Nanobody replacements against a DUF4440 domain-containing protein

The target was a DUF4440 domain-containing protein from Sphingomonadales: MDAALAGFTEAMDRCWLEQRFGDLAAYLAEDVVMVAPGGSQRISGLDAAIESYRAFMRRSEIRAFRAFDHIVTERGPAAVIEYGWHMAWADGDGEHEANGREILALARRDAGWRVIWRMQLTA

The starting nanobody, numbered sequentially rather than by an antibody scheme, was: EVQLVESGGGLVQTGGSLRLSCTASGSSISEYSMGWYRQVPGTQYELVAGISTEGSTFYEDSVKGRFTISRDNAKNTLYLQMNSLKPEDTGMYYCAGLFAFPAPLSWGQGTQVTVSS

Computed backbone of the complex, before any changes:
């Protein structure tokens, strides 16, 4: 396994958790596709993807975030990372808590691995 | 508890124009990054245009230069100006917020855009 894939999702999650949204460009492809839970909503492109993280964090105060049970599958210039997550947060509507899984498809680019496709599943 | 009502769709010939509106009630859209989504039946909702709370805009490649998203916070309304329409722009159009994480999105009924050749 390429050593750059170890800790990839942790480093990416620190970017949005610490509100360093521009740094997400080191992890997301220019043409990234993000698919909402249940497959109902799709956002394409780096700027839209970064804004979706920024918009969530603008409205939300994170109480807890945990990611676990990472599975990395590498196939030459392609990889898939799957992991579970738990998040607790507050917003104007009160306190919330959710569990889910995230599936990332990655491609190796000149400057390193980049997420080209992301889907979330919620329990 | 934001309610969103889309309007302004219709039947138009190739090359025509439409202006879509999305009026919100219950909460101010000025606090949200908003977008227009398009669905062809049996497919996912695709974001075609988005606007941040600060006014930055982003567009799907297929609509760049033809569509313009804007909003009027005083009227609590989001707009999509659609010019040089093509048959592939046909679909049901919805407005909604942008989310990176799972939160249920409430869709209104949408507004149908049909572009004939």

All structures and binding outcomes here were computed, not measured.

Round 1 replaced Y with R at position 32 in CDR1 and F with V at position 58 in CDR2. Y32 had rested against target R59, and F58 against the target's helical residues D47, A48 and E51. The variant was predicted to bind far less tightly than the starting design, which remained the current lead. It could not be placed reliably on the target. Repulsion from R59 and loss of the F58 ring were both plausible causes.

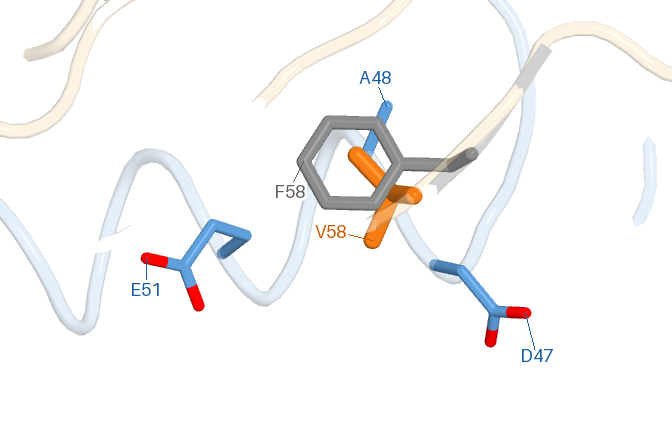
F to V at position 58, with the old side chain gray, the new one orange, and target D47, A48 and E51 blue. These views use one predicted model apiece and draw its polar contacts as dashes; the text goes by what most predictions agree on, which may be fewer bonds.

Round 2 changed E to M at position 54 and F to Y at position 58, both in CDR2. E54 had formed a salt bridge with target R58 while lying near the like-charged target E51, and F58 had covered target D47, A48 and E51. Adding the pair made predicted binding far weaker. No dependable complex emerged, so the cost of removing the salt bridge could not be separated from that of adding a hydroxyl.

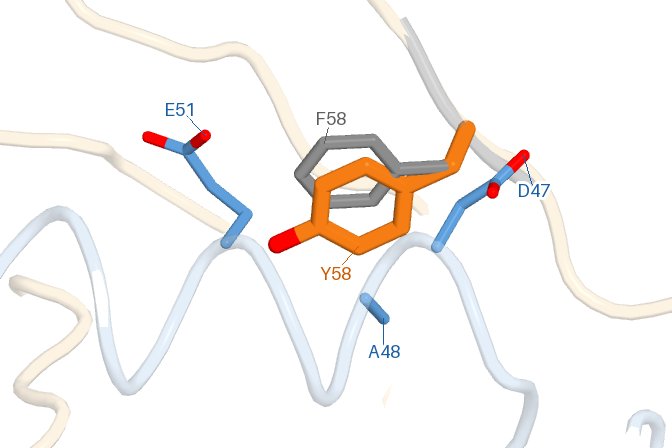
F to Y at position 58, laid onto the earlier pose beside target D47, A48 and E51.

Round 3 changed F to V at position 101 in CDR3, where the ring had nestled among target W16, Y53, F56 and M87. Set against the current lead, the variant was far inferior in computed binding. Its position on the target was uncertain, but valine was probably too small to fill this largely aromatic pocket.

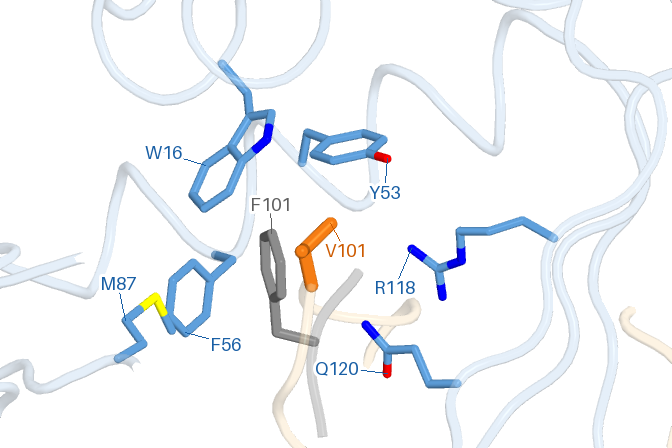
F to V at position 101, among target W16, Y53, F56 and M87.

Round 4 changed S to P at position 33 in CDR1. The serine had lain against target E51 and hydrogen bonded to both it and target R58. The nanobody ended up binding far worse in the prediction, with no trustworthy placement. Proline lacks a hydroxyl and constrains the backbone, and either could have mattered.

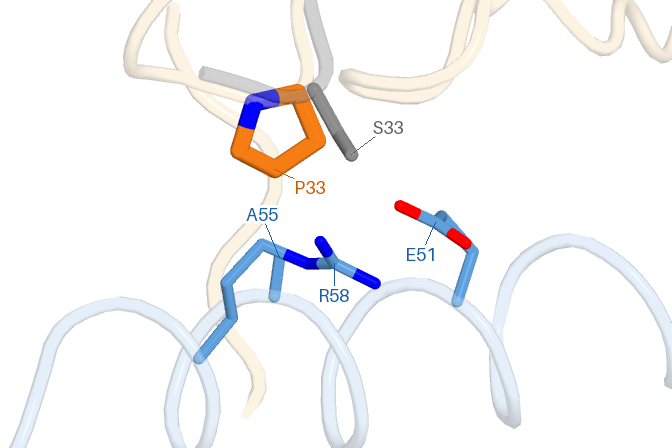
S to P at position 33, near target E51, A55 and R58.

Round 5 combined T to S at position 53 in CDR2 with F to W at position 101. T53 had touched and hydrogen bonded to target R58, and F101 had occupied the aromatic pocket. This yielded a binder expected to grip about as firmly as the current lead, and it was not adopted. S53 kept the hydrogen bond, although S33 lost its own to R58. W101 retained target W16, F56 and M87, gave up Y53, and reached F65, W85 and Q120. The pocket apparently had room for a larger ring.

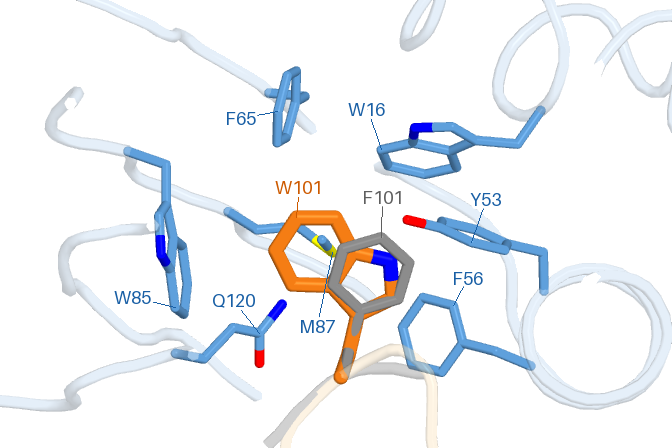
F to W at position 101, among target W16, Y53, F56, F65, W85, M87 and Q120.

Round 6 changed E to D at position 31, a CDR1 residue that had only grazed target R59. The variant was predicted to bind about as well as the current lead and was not kept. D31 stayed just as peripheral, which probably explained the indifference. The bond from S33 to target R58 again disappeared without evident cost.

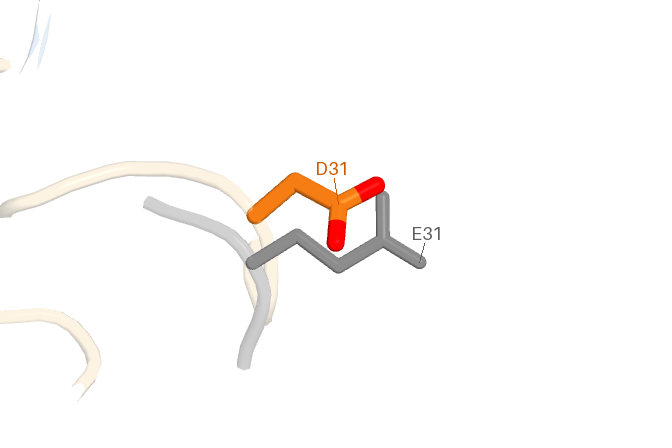
E to D at position 31, with no target residue near enough to draw.

Round 7 changed F to Q at position 58, where the ring had lain across target D47, A48 and E51. This replacement made modelled binding far weaker and left no credible complex. Although two of those neighbors were acidic, the patch seemed to favor a flat nonpolar face over a flexible amide.

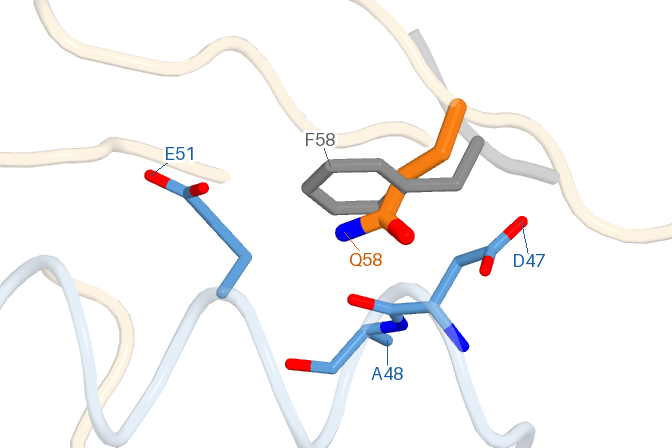
F to Q at position 58, beside target D47, A48 and E51.

Round 8 changed Y to K at position 32 and S to L at position 33. Y32 had leaned on target R59, and S33 had bonded to target E51 and R58. Compared with the current lead, predicted binding was far inferior, and the new contacts could not be determined. Lysine may have been repelled by the arginines, or leucine may have crowded the helix.

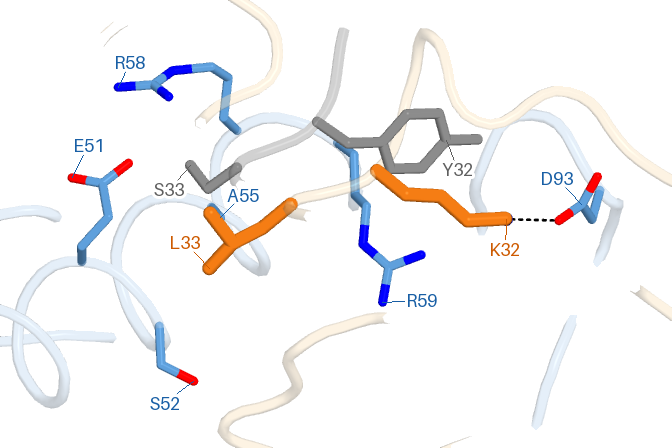
Y to K at position 32 and S to L at position 33, near target E51, A55, R58 and R59.

Round 9 changed S to Y at position 52 and T to M at position 53 in CDR2. The serine had touched target E51, and the threonine had bonded to target R58. The design came out far worse in computed binding, with no reliable fit. Both replacements added bulk close to the target helix, making crowding a reasonable guess.

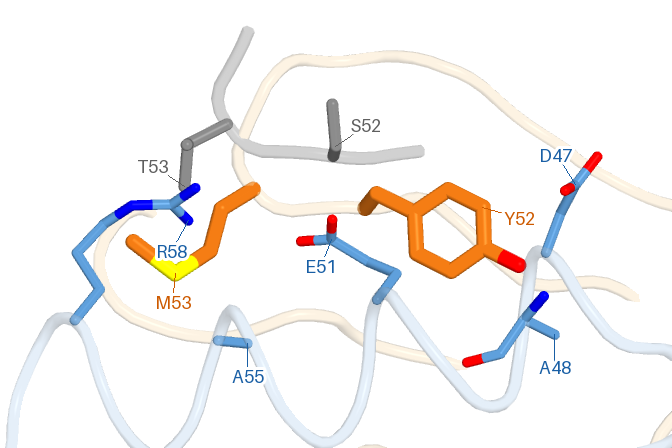
S to Y at position 52 and T to M at position 53, near target E51, A55 and R58.

Round 10 paired S to Y at position 33 with F to I at position 101. The old residues had engaged target E51 and R58 and the aromatic pocket, respectively. The resulting binder was expected to grip far less firmly than the current lead. No convincing arrangement was found. Both positions had already proved sensitive, so either replacement could have been responsible.

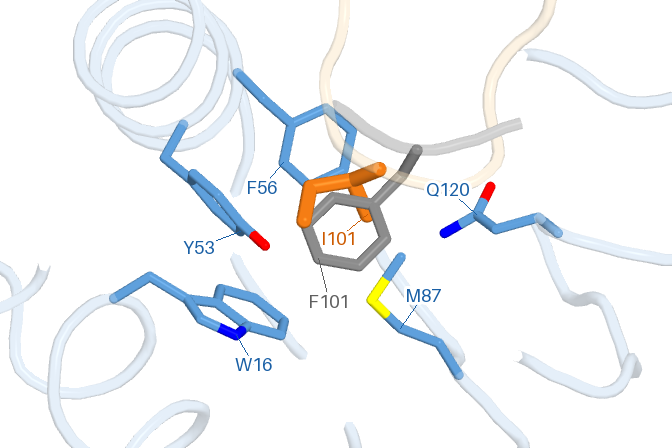
F to I at position 101, among target W16, Y53, F56, M87 and Q120.

Round 11 joined F to Q at position 58 with F to Y at position 101, altering the ring over target D47, A48 and E51 and the ring in the pocket. The variant was predicted to bind far less tightly than the current lead, and its placement was unresolved. Q58 alone had been enough for such a loss, so this said little about tyrosine.

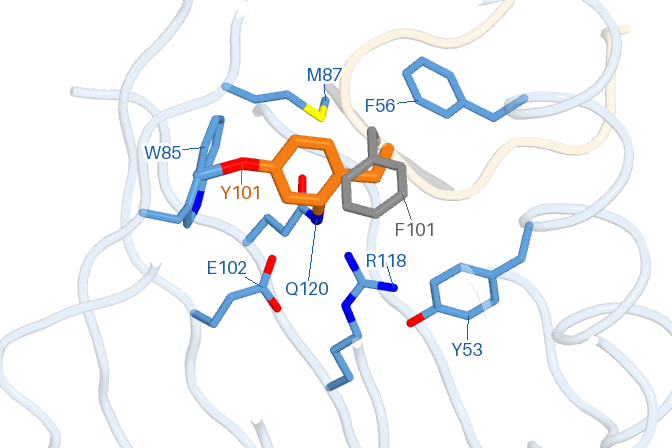
F to Y at position 101, near target Y53, F56, W85 and M87.

Round 12 changed A to H at position 100 and P to F at position 102 in CDR3. A100 had touched target S52 and Y53, with its backbone bonded to target R118 and Q120. P102 had only skimmed target W85, W89 and Q120. Adding the pair made predicted binding tighter, and this variant became the current lead. H100 kept the packing and the backbone bond to R118 and added hydrogen bonds to target S52 and R118. F102 met target F56, W89 and A98, while S33 lost its bond to target R58. Either the new polar bonds or the extra buried ring could have supplied the gain.

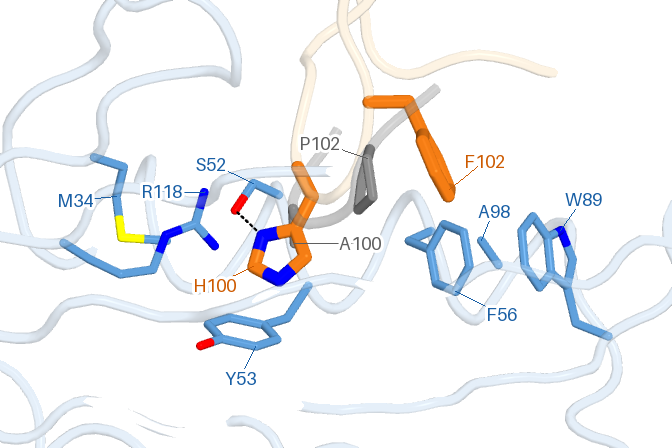
A to H at position 100 and P to F at position 102, with target S52, Y53, F56, W89, A98 and R118.

Round 13 changed F to I at position 99 in CDR3. In the current lead, F99 lay against target V35, A36, Q41, R42 and I43, mostly strand residues. Set against that design, the variant was inferior in modelled binding. I99 made only glancing contact with I43, and F102 lost target F56, suggesting looser packing along the loop.

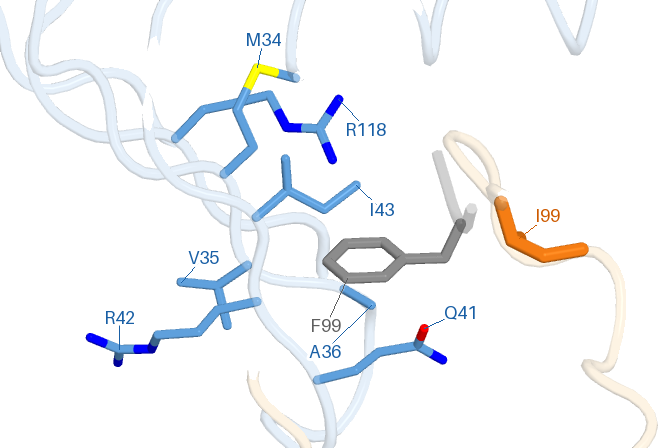
F to I at position 99, beside target V35, A36, Q41, R42 and I43.

Round 14 changed S to K at position 33 and S to E at position 52. Both serines had touched target E51, with S33 also hydrogen bonding to it. The nanobody ended up with far worse predicted binding and no dependable orientation. Both new side chains may have been too long, and E52 may also have repelled target E51.

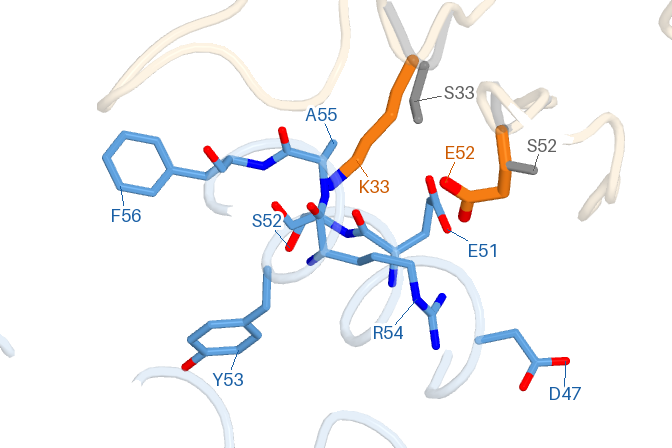
S to K at position 33 and S to E at position 52, laid onto the earlier pose near target D47, E51, R54 and A55.

Round 15 changed F to T at position 99 and H back to A at position 100. F99 had covered the patch around target V35 and I43, and H100 had bonded to target S52 and R118. This yielded a binder expected to grip more firmly, which became the current lead. T99 only brushed target I43, S52 and F56, while A100 bonded through its backbone to target S52 and R118. Framework Y37 gained a hydrogen bond and packing with target Q41, and framework Q44 settled against target R42. However, F58 lost target A48, and F102 lost target F56 and W89. Since isoleucine at 99 had hurt, smaller size alone did not explain the gain. The two replacements together may have let the loop and framework reseat.

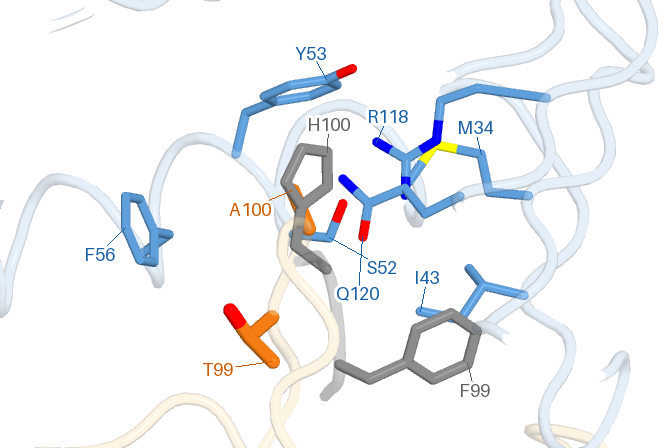
F to T at position 99 and H to A at position 100, with target I43, S52, Y53, F56 and R118.

Round 16 changed Y to D at position 32, where tyrosine had been touching and hydrogen bonding to target R59. The variant was predicted to bind more tightly than the current lead and took its place. D32 made little contact with R59, but the backbone of binder L98 now bonded to that arginine, and F58 regained target A48. Binder Y37 lost its bond to target Q41, E54 its salt bridge to target R58, and L98 its contact with target I43. These mixed changes did not clearly explain the gain, though a negative charge near the two arginines may have helped.

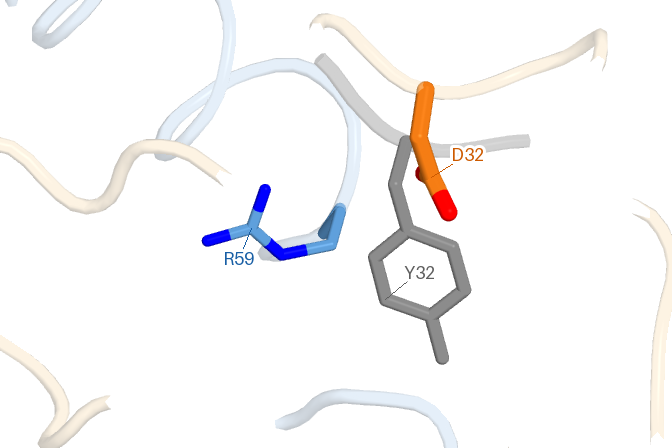
Y to D at position 32, near target R59.

The best design overall carried Y to D at position 32, F to T at position 99 and P to F at position 102, and was predicted to bind far better than the start: EVQLVESGGGLVQTGGSLRLSCTASGSSISEDSMGWYRQVPGTQYELVAGISTEGSTFYEDSVKGRFTISRDNAKNTLYLQMNSLKPEDTGMYYCAGLTAFFAPLSWGQGTQVTVSS

Its confidently modelled interface showed a rearranged CDR3. F102 occupied the pocket first held by F101, touching target W16, Y53, F56, W85 and M87. F101 instead covered target M34, V35, A36, Q41 and I43, much of the patch once covered by F99. This shift may explain why position 99 could do without a ring.

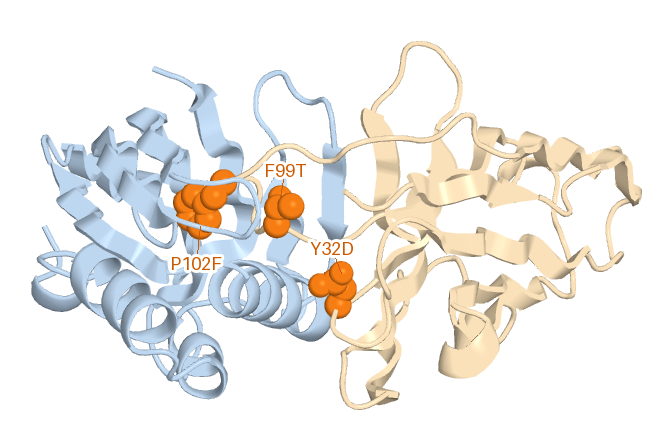
The final complex, with the target pale blue, the binder pale orange, and D32, T99 and F102 as orange spheres.

Overall, the predictions favored CDR3 aromatic rings in both the target's pocket and its strand patch, supplied by F102 and F101. Alanine sufficed at binder position 100, whose backbone bonded to target R118. Along the target helix around E51, they favored phenylalanine at binder position 58 and small polar residues at 33 and probably 52 and 53. Aspartate was preferred to tyrosine at 32. Binder L98 on the helix, and framework Q44, Y45, L47 and W107 along target G39 to I43, also carried the interface but were never varied.

The predictions argued against proline at 33, glutamine at 58, valine in the pocket, and isoleucine as a lone replacement at 99. Positive charge at 32 and long side chains at 33, 52 or 53 also looked unfavorable, though these were only tried alongside other replacements.